# Shaping a minibinder for a SAF domain-containing protein

The target, a SAF domain-containing protein from Alphaproteobacteria: MPLVEPAFILIHPLDNVLVCCRHCEPGLAVQIDGVCETLREPIGVGHKIARRPLAPGESVVKYGAPIGSVTVAVPTGGHVHGHNMRSDYLDSHTRQTANLREETQ

The 71-residue starting binder: GGGNADVVVVRPARDLLRVLQRNGVSVEDFIRAVLQDPVDAAVFKRKSESVYRFFRMLREARRMALEEEQQ

Here is the predicted structure of the unmutated complex.
Amino acid sequence: MPLVEPAFILIHPLDNVLVCCRHCEPGLAVQIDGVCETLREPIGVGHKIARRPLAPGESVVKYGAPIGSVTVAVPTGGHVHGHNMRSDYLDSHTRQTANLREETQ
Amino acid sequence: GGGNADVVVVRPARDLLRVLQRNGVSVEDFIRAVLQDPVDAAVFKRKSESVYRFFRMLREARRMALEEEQQ
Repeated sequence: MPLVEPAFILIHPLDNVLVCCRHCEPGLAVQIDGVCETLREPIGVGHKIARRPLAPGESVVKYGAPIGSVTVAVPTGGHVHGHNMRSDYLDSHTRQTANLREETQ
Repeated sequence: GGGNADVVVVRPARDLLRVLQRNGVSVEDFIRAVLQDPVDAAVFKRKSESVYRFFRMLREARRMALEEEQQ
């Protein structure tokens, strides 16, 4: 039972990220799937945090669909954003680049 | 005397309107904030079925909230 208002939404049961609904400061404790985690950095409205540990290269699932992948390990409650993930939907140039990479590597 | 730190919980998508209202964030501002993220904007542009369903839910929630505010 939270003593303060919930701040995070699970958009789809398959998602491995949560969506922030108010600005949250570092130090806020969030109960995620029965485990309490403390935010290590500010998280803004609309931003994502990891619902569980994500391994490097692991797909980020939001809206029940893969939207990208993390480039480094992200712990539960860790910020998932442009500094540590690549987008599948900005992926038209990334997909083209990946095809070129496979051909030239 | 209560706990040492406040703990927030995660709510499912069906509670989104209530969570936004209790945090003082309008549905419109939430949608705008989500779509400012390039990842979400790109996903919305390509419009997978799950993304479309989610935004339809948000529009319905906004309509219901406006009706409550008018009372």

The site combines a strand near the target's N-terminus, nonpolar surface around target V19, C21 and V45, and a region containing target K48, K62 and Y63. Residues belong to the binder unless marked as the target's.

All structures and binding effects here are a prediction model's presumably reasonable guesses, not measurements. Each round alters the template, the best design so far, which is replaced only after a predicted gain.

## 1. What do N4I and R22A do?

Predicted binding is about unchanged. Unlike the unengaged N4, I4 touches target L3, A29 and Q31 and forms backbone hydrogen bonds with target P2 and V4. A22 gives up the salt bridge to target E5, so the effects may cancel.

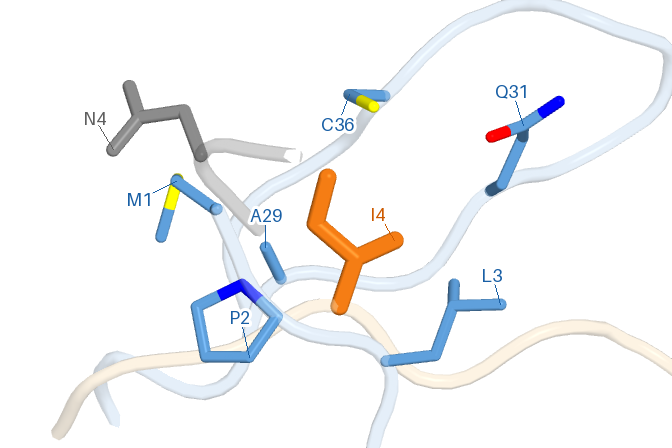
N4I near target L3, A29 and Q31, with the old side chain gray, the new one orange and target residues blue. These views use one predicted model apiece and draw its polar contacts as dashes; only those that persist from model to model count as bonds in the text.

## 2. How does N4I fare with V8K?

Predicted binding is reduced. I4 reaches only target A29. K8 keeps valine's contact with target P6 and adds backbone bonds to target F8 and L10, but F30 leaves target C21. Extra strand pairing apparently does not guarantee a gain.

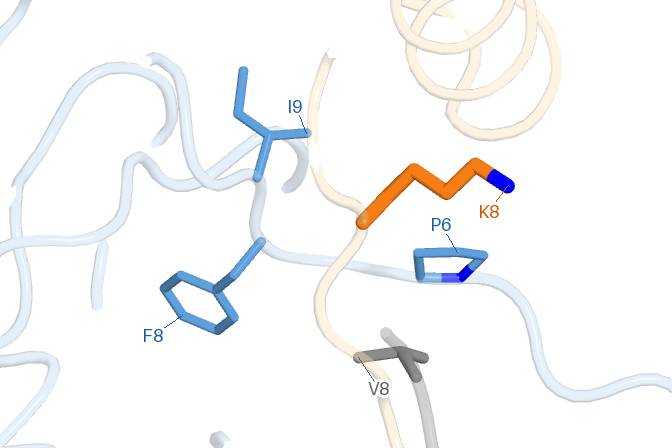
V8K beside target P6, F8 and I9.

## 3. What follows from D6T, V43Q and V51A?

The score is about level. Position 6 loses target V4, and polar Q43 retains target I67 but releases target Y63 and Y89. The smaller A51 still meets target Y63, now joined by F55, which may compensate.

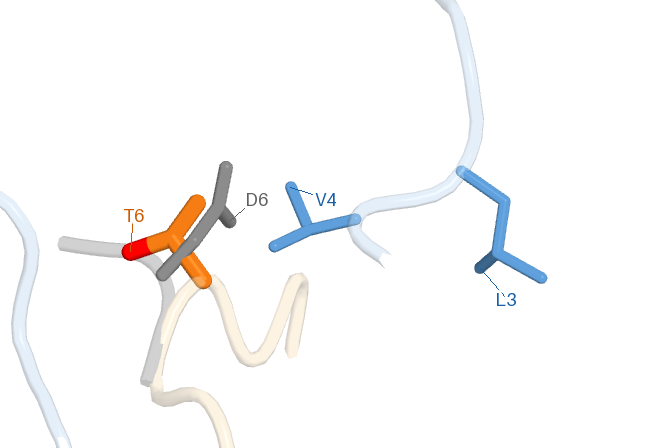
D6T beside target L3 and V4.

## 4. What happens with V7T and V8K?

The pair brings a predicted loss. V7 grazes target V30 and Q31, and V8 rests on target P6; neither replacement holds a steady contact, and the binder shifts. This strand may need nonpolar side chains to stay seated.

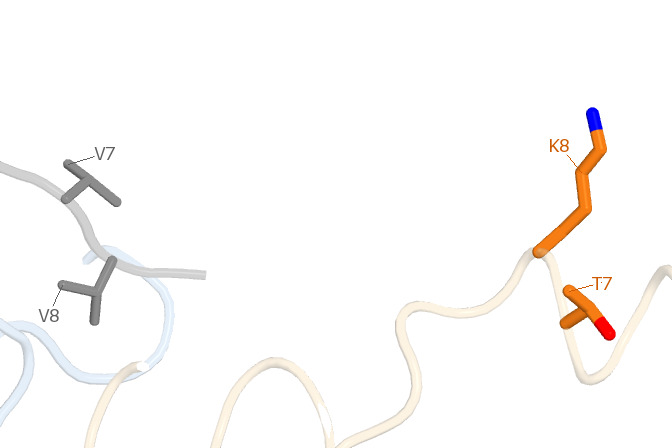
V7T and V8K, with no target residue near enough to draw.

## 5. How do R22M, N23E and V43E compare with the template?

They are inferior by the score. M22 trades the salt bridge with target E5 for contact with target P6. E23 pairs with target R22 but lacks asparagine's amide donor for the target P6 backbone. E43 loses target Y63 and Y89. Any of these could contribute.

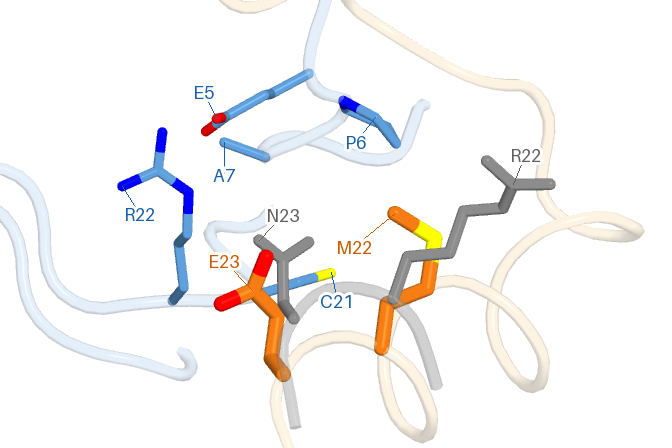
N23E and R22M near target E5, P6 and R22.

## 6. What comes of combining N4I, D6T and V51A?

Predicted binding is improved, and this becomes the template. Previously unengaged, position 4 forms backbone bonds with target L3 and E5. T6 keeps target V4 and adds backbone bonds to target E5, A7 and F8, while A51 stays on target Y63. Isoleucine and threonine are β-branched and favor extended strands, plausibly supporting this pairing, though no substitution is tested alone.

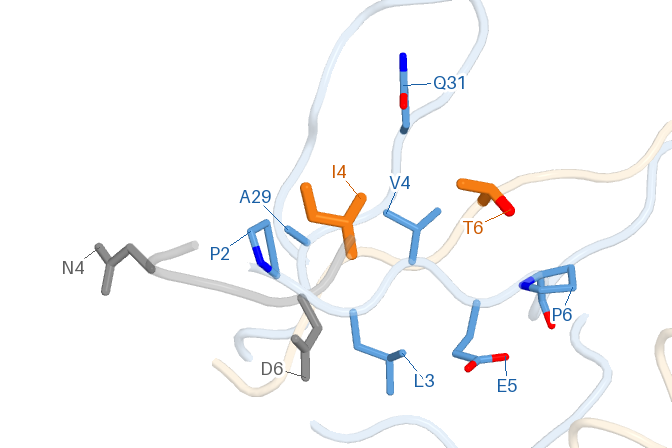
D6T and N4I along target L3, V4 and E5.

## 7. What is the effect of I4E and V43Q?

Predicted binding is reduced. E4 loses isoleucine's backbone bonds and merely brushes the target, while Q43 loses target Y89. Since V43Q also appears in the neutral round 3, the disrupted strand is the likelier cause.

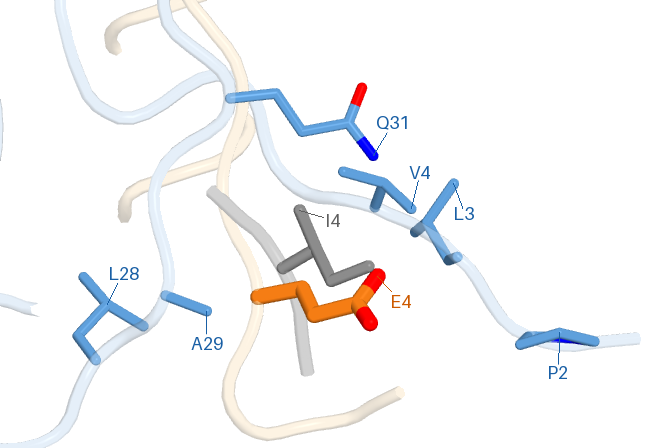
I4E near target L3, V4 and A29.

## 8. Where do V8L and L20E lead?

They lead to a large predicted loss. L8 lacks valine's β-branching and loses the backbone bonds to target F8 and L10; pairing also frays at I4 and T6. Charged E20 abandons leucine's nonpolar contact with target C21. Either substitution could be responsible.

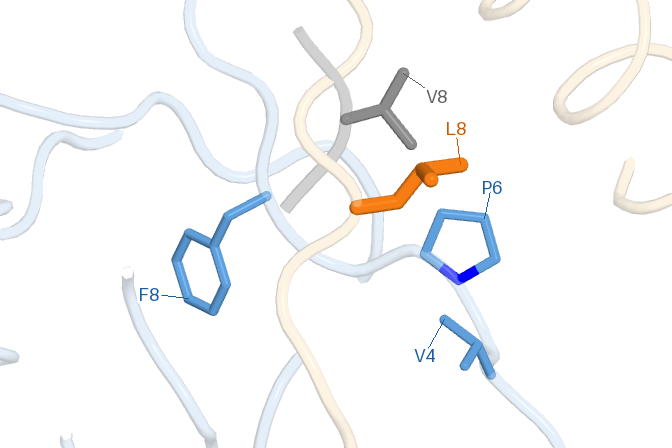
V8L beside target V4, P6 and F8.

## 9. How do I4R and A42Q fare?

The variant is far inferior by the score. R4 loses the backbone bonds to target L3 and E5, and T6 partly unpairs, whereas Q42 preserves alanine's contact with target Y89. With round 7, this suggests that neither charge suits position 4.

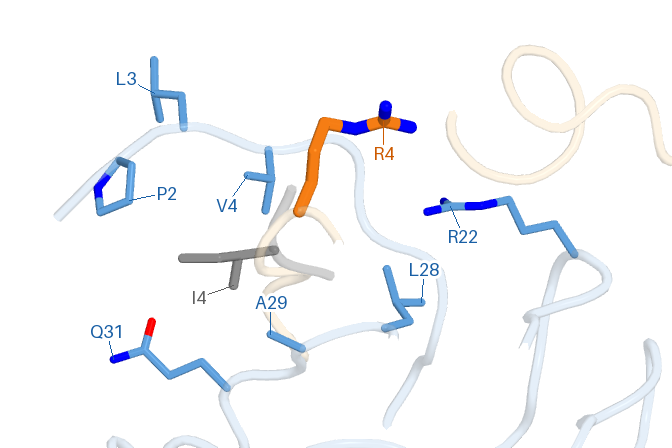
I4R near target L3, V4 and A29.

## 10. What do N23E, F30Y and V43Y do together?

Predicted binding is sharply reduced. The binder cannot be placed reliably, so its new contacts are unknown. In the template, N23 bonds to the target P6 backbone, V43 meets target Y63, I67 and Y89, and F30 covers target V19, C21 and V45. That nonpolar patch may accommodate a hydroxyl poorly, but the cause is unresolved.

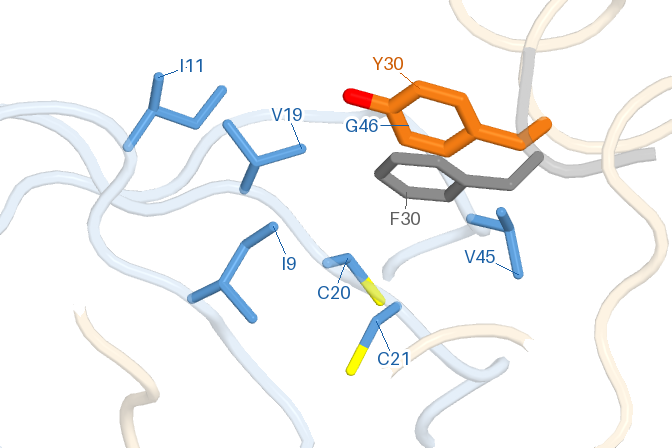
F30Y among target V19, C21 and V45.

## 11. What results from G1S, N23D and V39I?

A large predicted loss results. D23 gains a salt bridge with target R22 but loses the hydrogen bond to target P6, and binder R22 loses its bridge to target E5. I39 keeps valine's contacts and position 1 is peripheral, so suspicion falls on the missing amide.

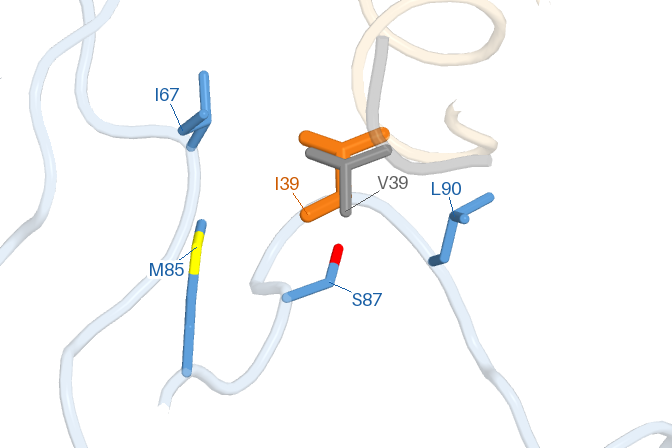
V39I beside target I67, M85 and S87.

## 12. How does the design respond to D40S and V43Q?

Predicted binding is essentially unchanged. S40 replaces aspartate's salt bridge to target K62 with a hydrogen bond and leaves target Y63, while Q43 loses target Y89. D37 now pairs with target K62, perhaps covering for the lost charge.

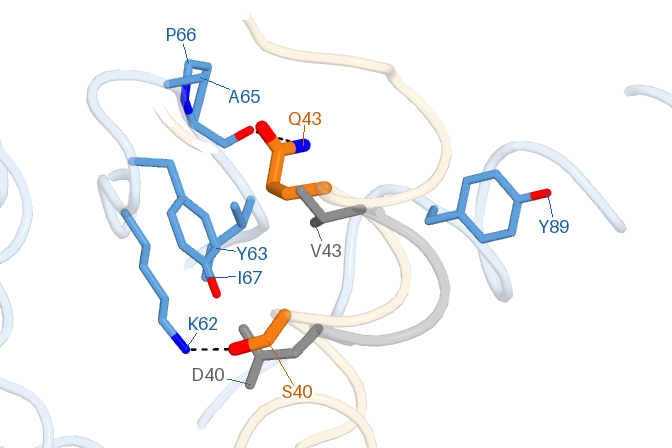
V43Q and D40S near target K62, Y63 and I67.

## 13. What about V34Y and D40R?

Predicted binding is greatly reduced. Y34 hydrogen-bonds to target Y63, which valine only skims, but R40 loses aspartate's contacts with target K62 and Y63. Because serine is tolerated in round 12, repulsion near the target's lysines is a plausible cause, though tyrosine's bulk may also matter.

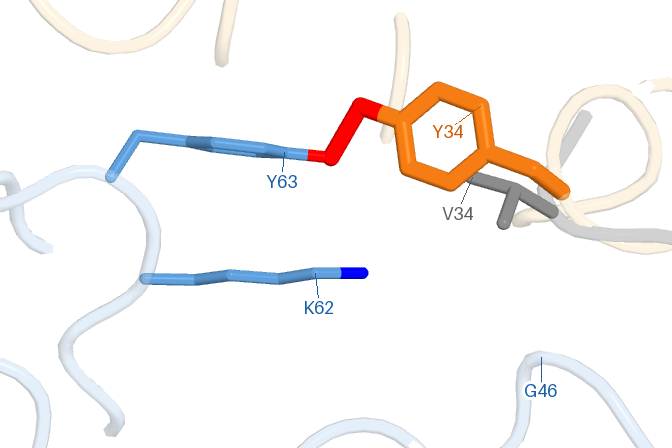
V34Y beside target G46, K62 and Y63.

## 14. What do G2P and S50G bring?

They bring a predicted gain, and both enter the template. Position 2 has no lasting contact before or after, and G50 gives up serine's hydrogen bond to the target Y63 backbone. F30 newly reaches target I9, but the contacts do not clearly explain the result.

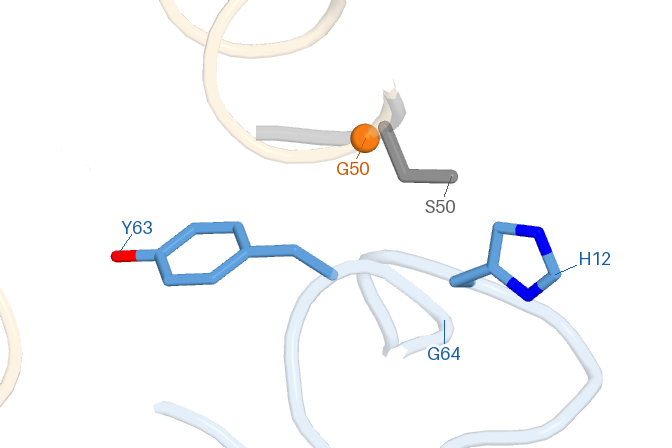
S50G near target H12, Y63 and G64.

## 15. What happens with A5L and P38E?

The pair is superior by the score and is carried forward. L5 keeps alanine's backbone bonds to target A29 and Q31 and its contacts with target L28 and V30, exchanging target F8 for target A7 and R22. Replacing an unengaged proline, E38 forms a salt bridge with target K62 and a hydrogen bond with target Y63. Fuller packing and complementary charge may both help.

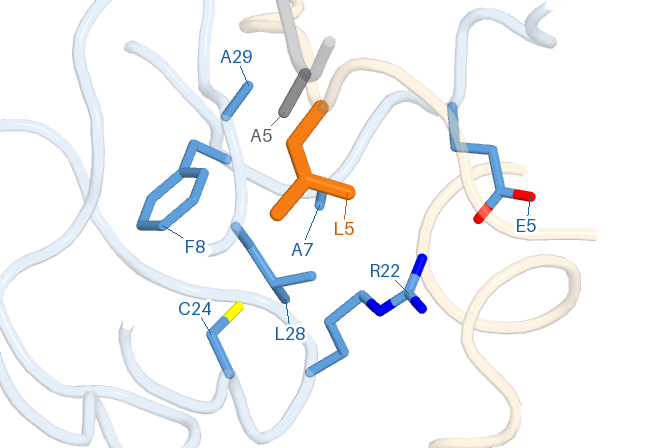
A5L among target A7, R22 and L28.

## 16. How do L5F and F44P compare with the template?

Predicted binding is reduced. F5 leaves leucine's pocket for target V4 and Q31, the binder shifts, and I4 loses its bonds to target L3 and E5. P44 meets target S87 instead of target Y89. Either the added ring or the removed one could be the cause.

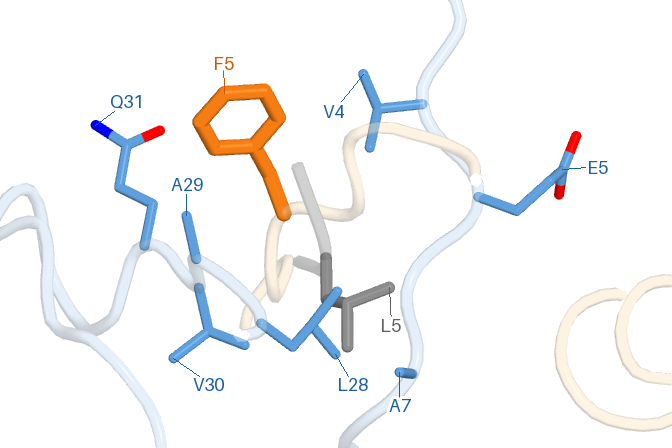
L5F near target V4, L28 and Q31.

## 17. What follows from L5Y and F30L?

A predicted loss follows. Y5 retains leucine's contacts and adds a hydrogen bond to target R22, so a ring can fit here. L30 only grazes the surface where phenylalanine covers target I9, V19, C21 and V45, making that lost packing the likelier explanation.

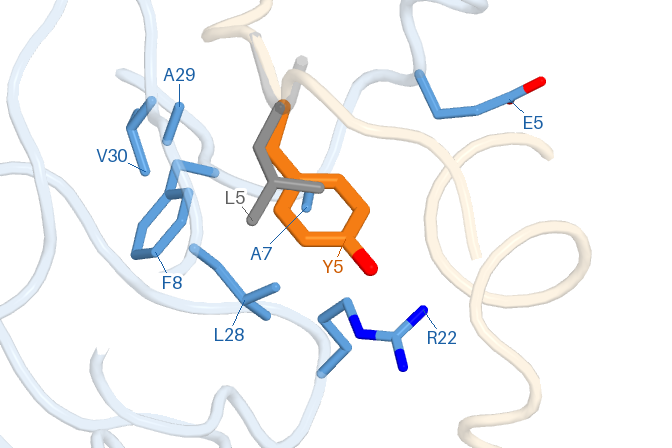
L5Y among target A7, R22, L28 and V30.

## 18. What is the effect of L5A and R59L?

The variant is far inferior by the score. A5 keeps its backbone bonds but, of leucine's packing partners, retains only target L28, and the binder moves. Position 59 has no steady contact either way. An underfilled pocket seems likely, though R59L could affect the binder's fold.

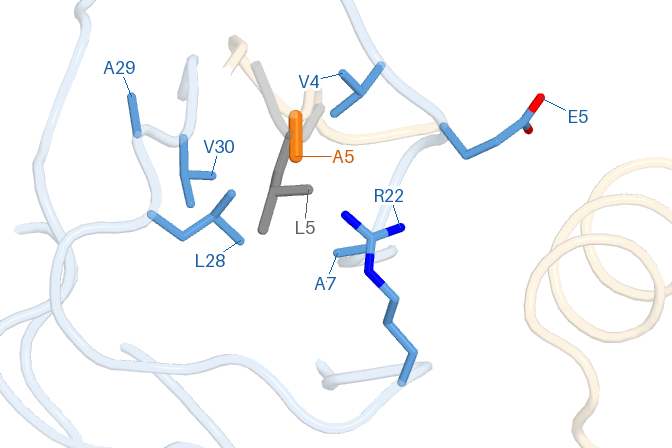
L5A near target A7, L28 and V30.

## 19. How do A33G and L35R fare?

Predicted binding stays about the same, and the template stands. G33 loosens alanine's contact with target V45, while R35, replacing an unengaged leucine, brushes the target's C-terminal tail. Neither contact appears decisive.

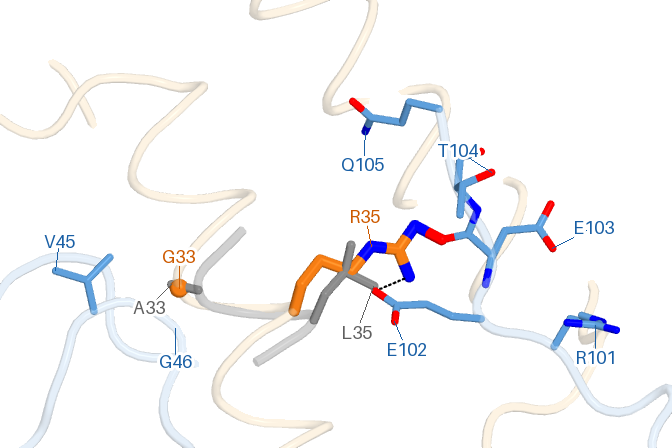
L35R and A33G near target V45, G46 and E102.

## The resulting design

The best design comes from round 15 and carries G2P, N4I, A5L, D6T, P38E, S50G and V51A. Its predicted binding is greatly improved over the start, and its interface is modelled with confidence.

Its sequence: GPGILTVVVVRPARDLLRVLQRNGVSVEDFIRAVLQDEVDAAVFKRKSEGAYRFFRMLREARRMALEEEQQ

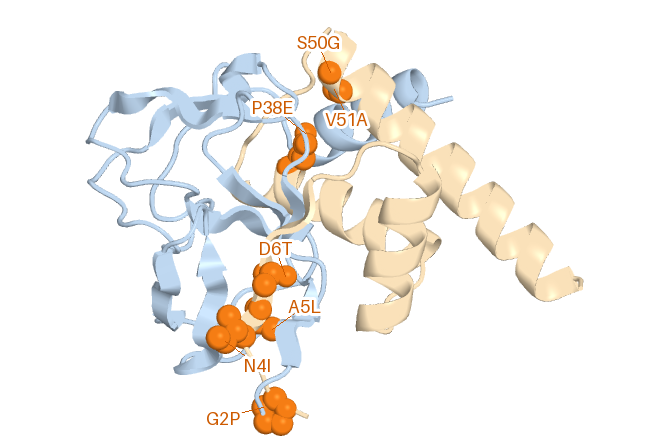
The final complex, with the target pale blue, the binder pale orange and substituted side chains as orange spheres.

## What this target wants

The predictions favor a binder strand at positions 4 to 8 that pairs with the target's backbone. They prefer β-branched I4, T6 and V8, with nonpolar V7 alongside and L5 filling the space by target A7, R22, L28 and V30.

Beyond the strand, they favor nonpolar L20 against target C21, an amide at 23 for the target P6 backbone, and phenylalanine at 30 over the nonpolar patch. Acidic D37 and E38 suit the region around target K48 and K62, while A51, F54 and F55 surround target Y63.

Predicted losses argue against charges at 4, 8 or 20, acids at 23, a smaller side chain at 5 or 30, and arginine at 40. Because every round combines substitutions, these individual preferences remain inferences.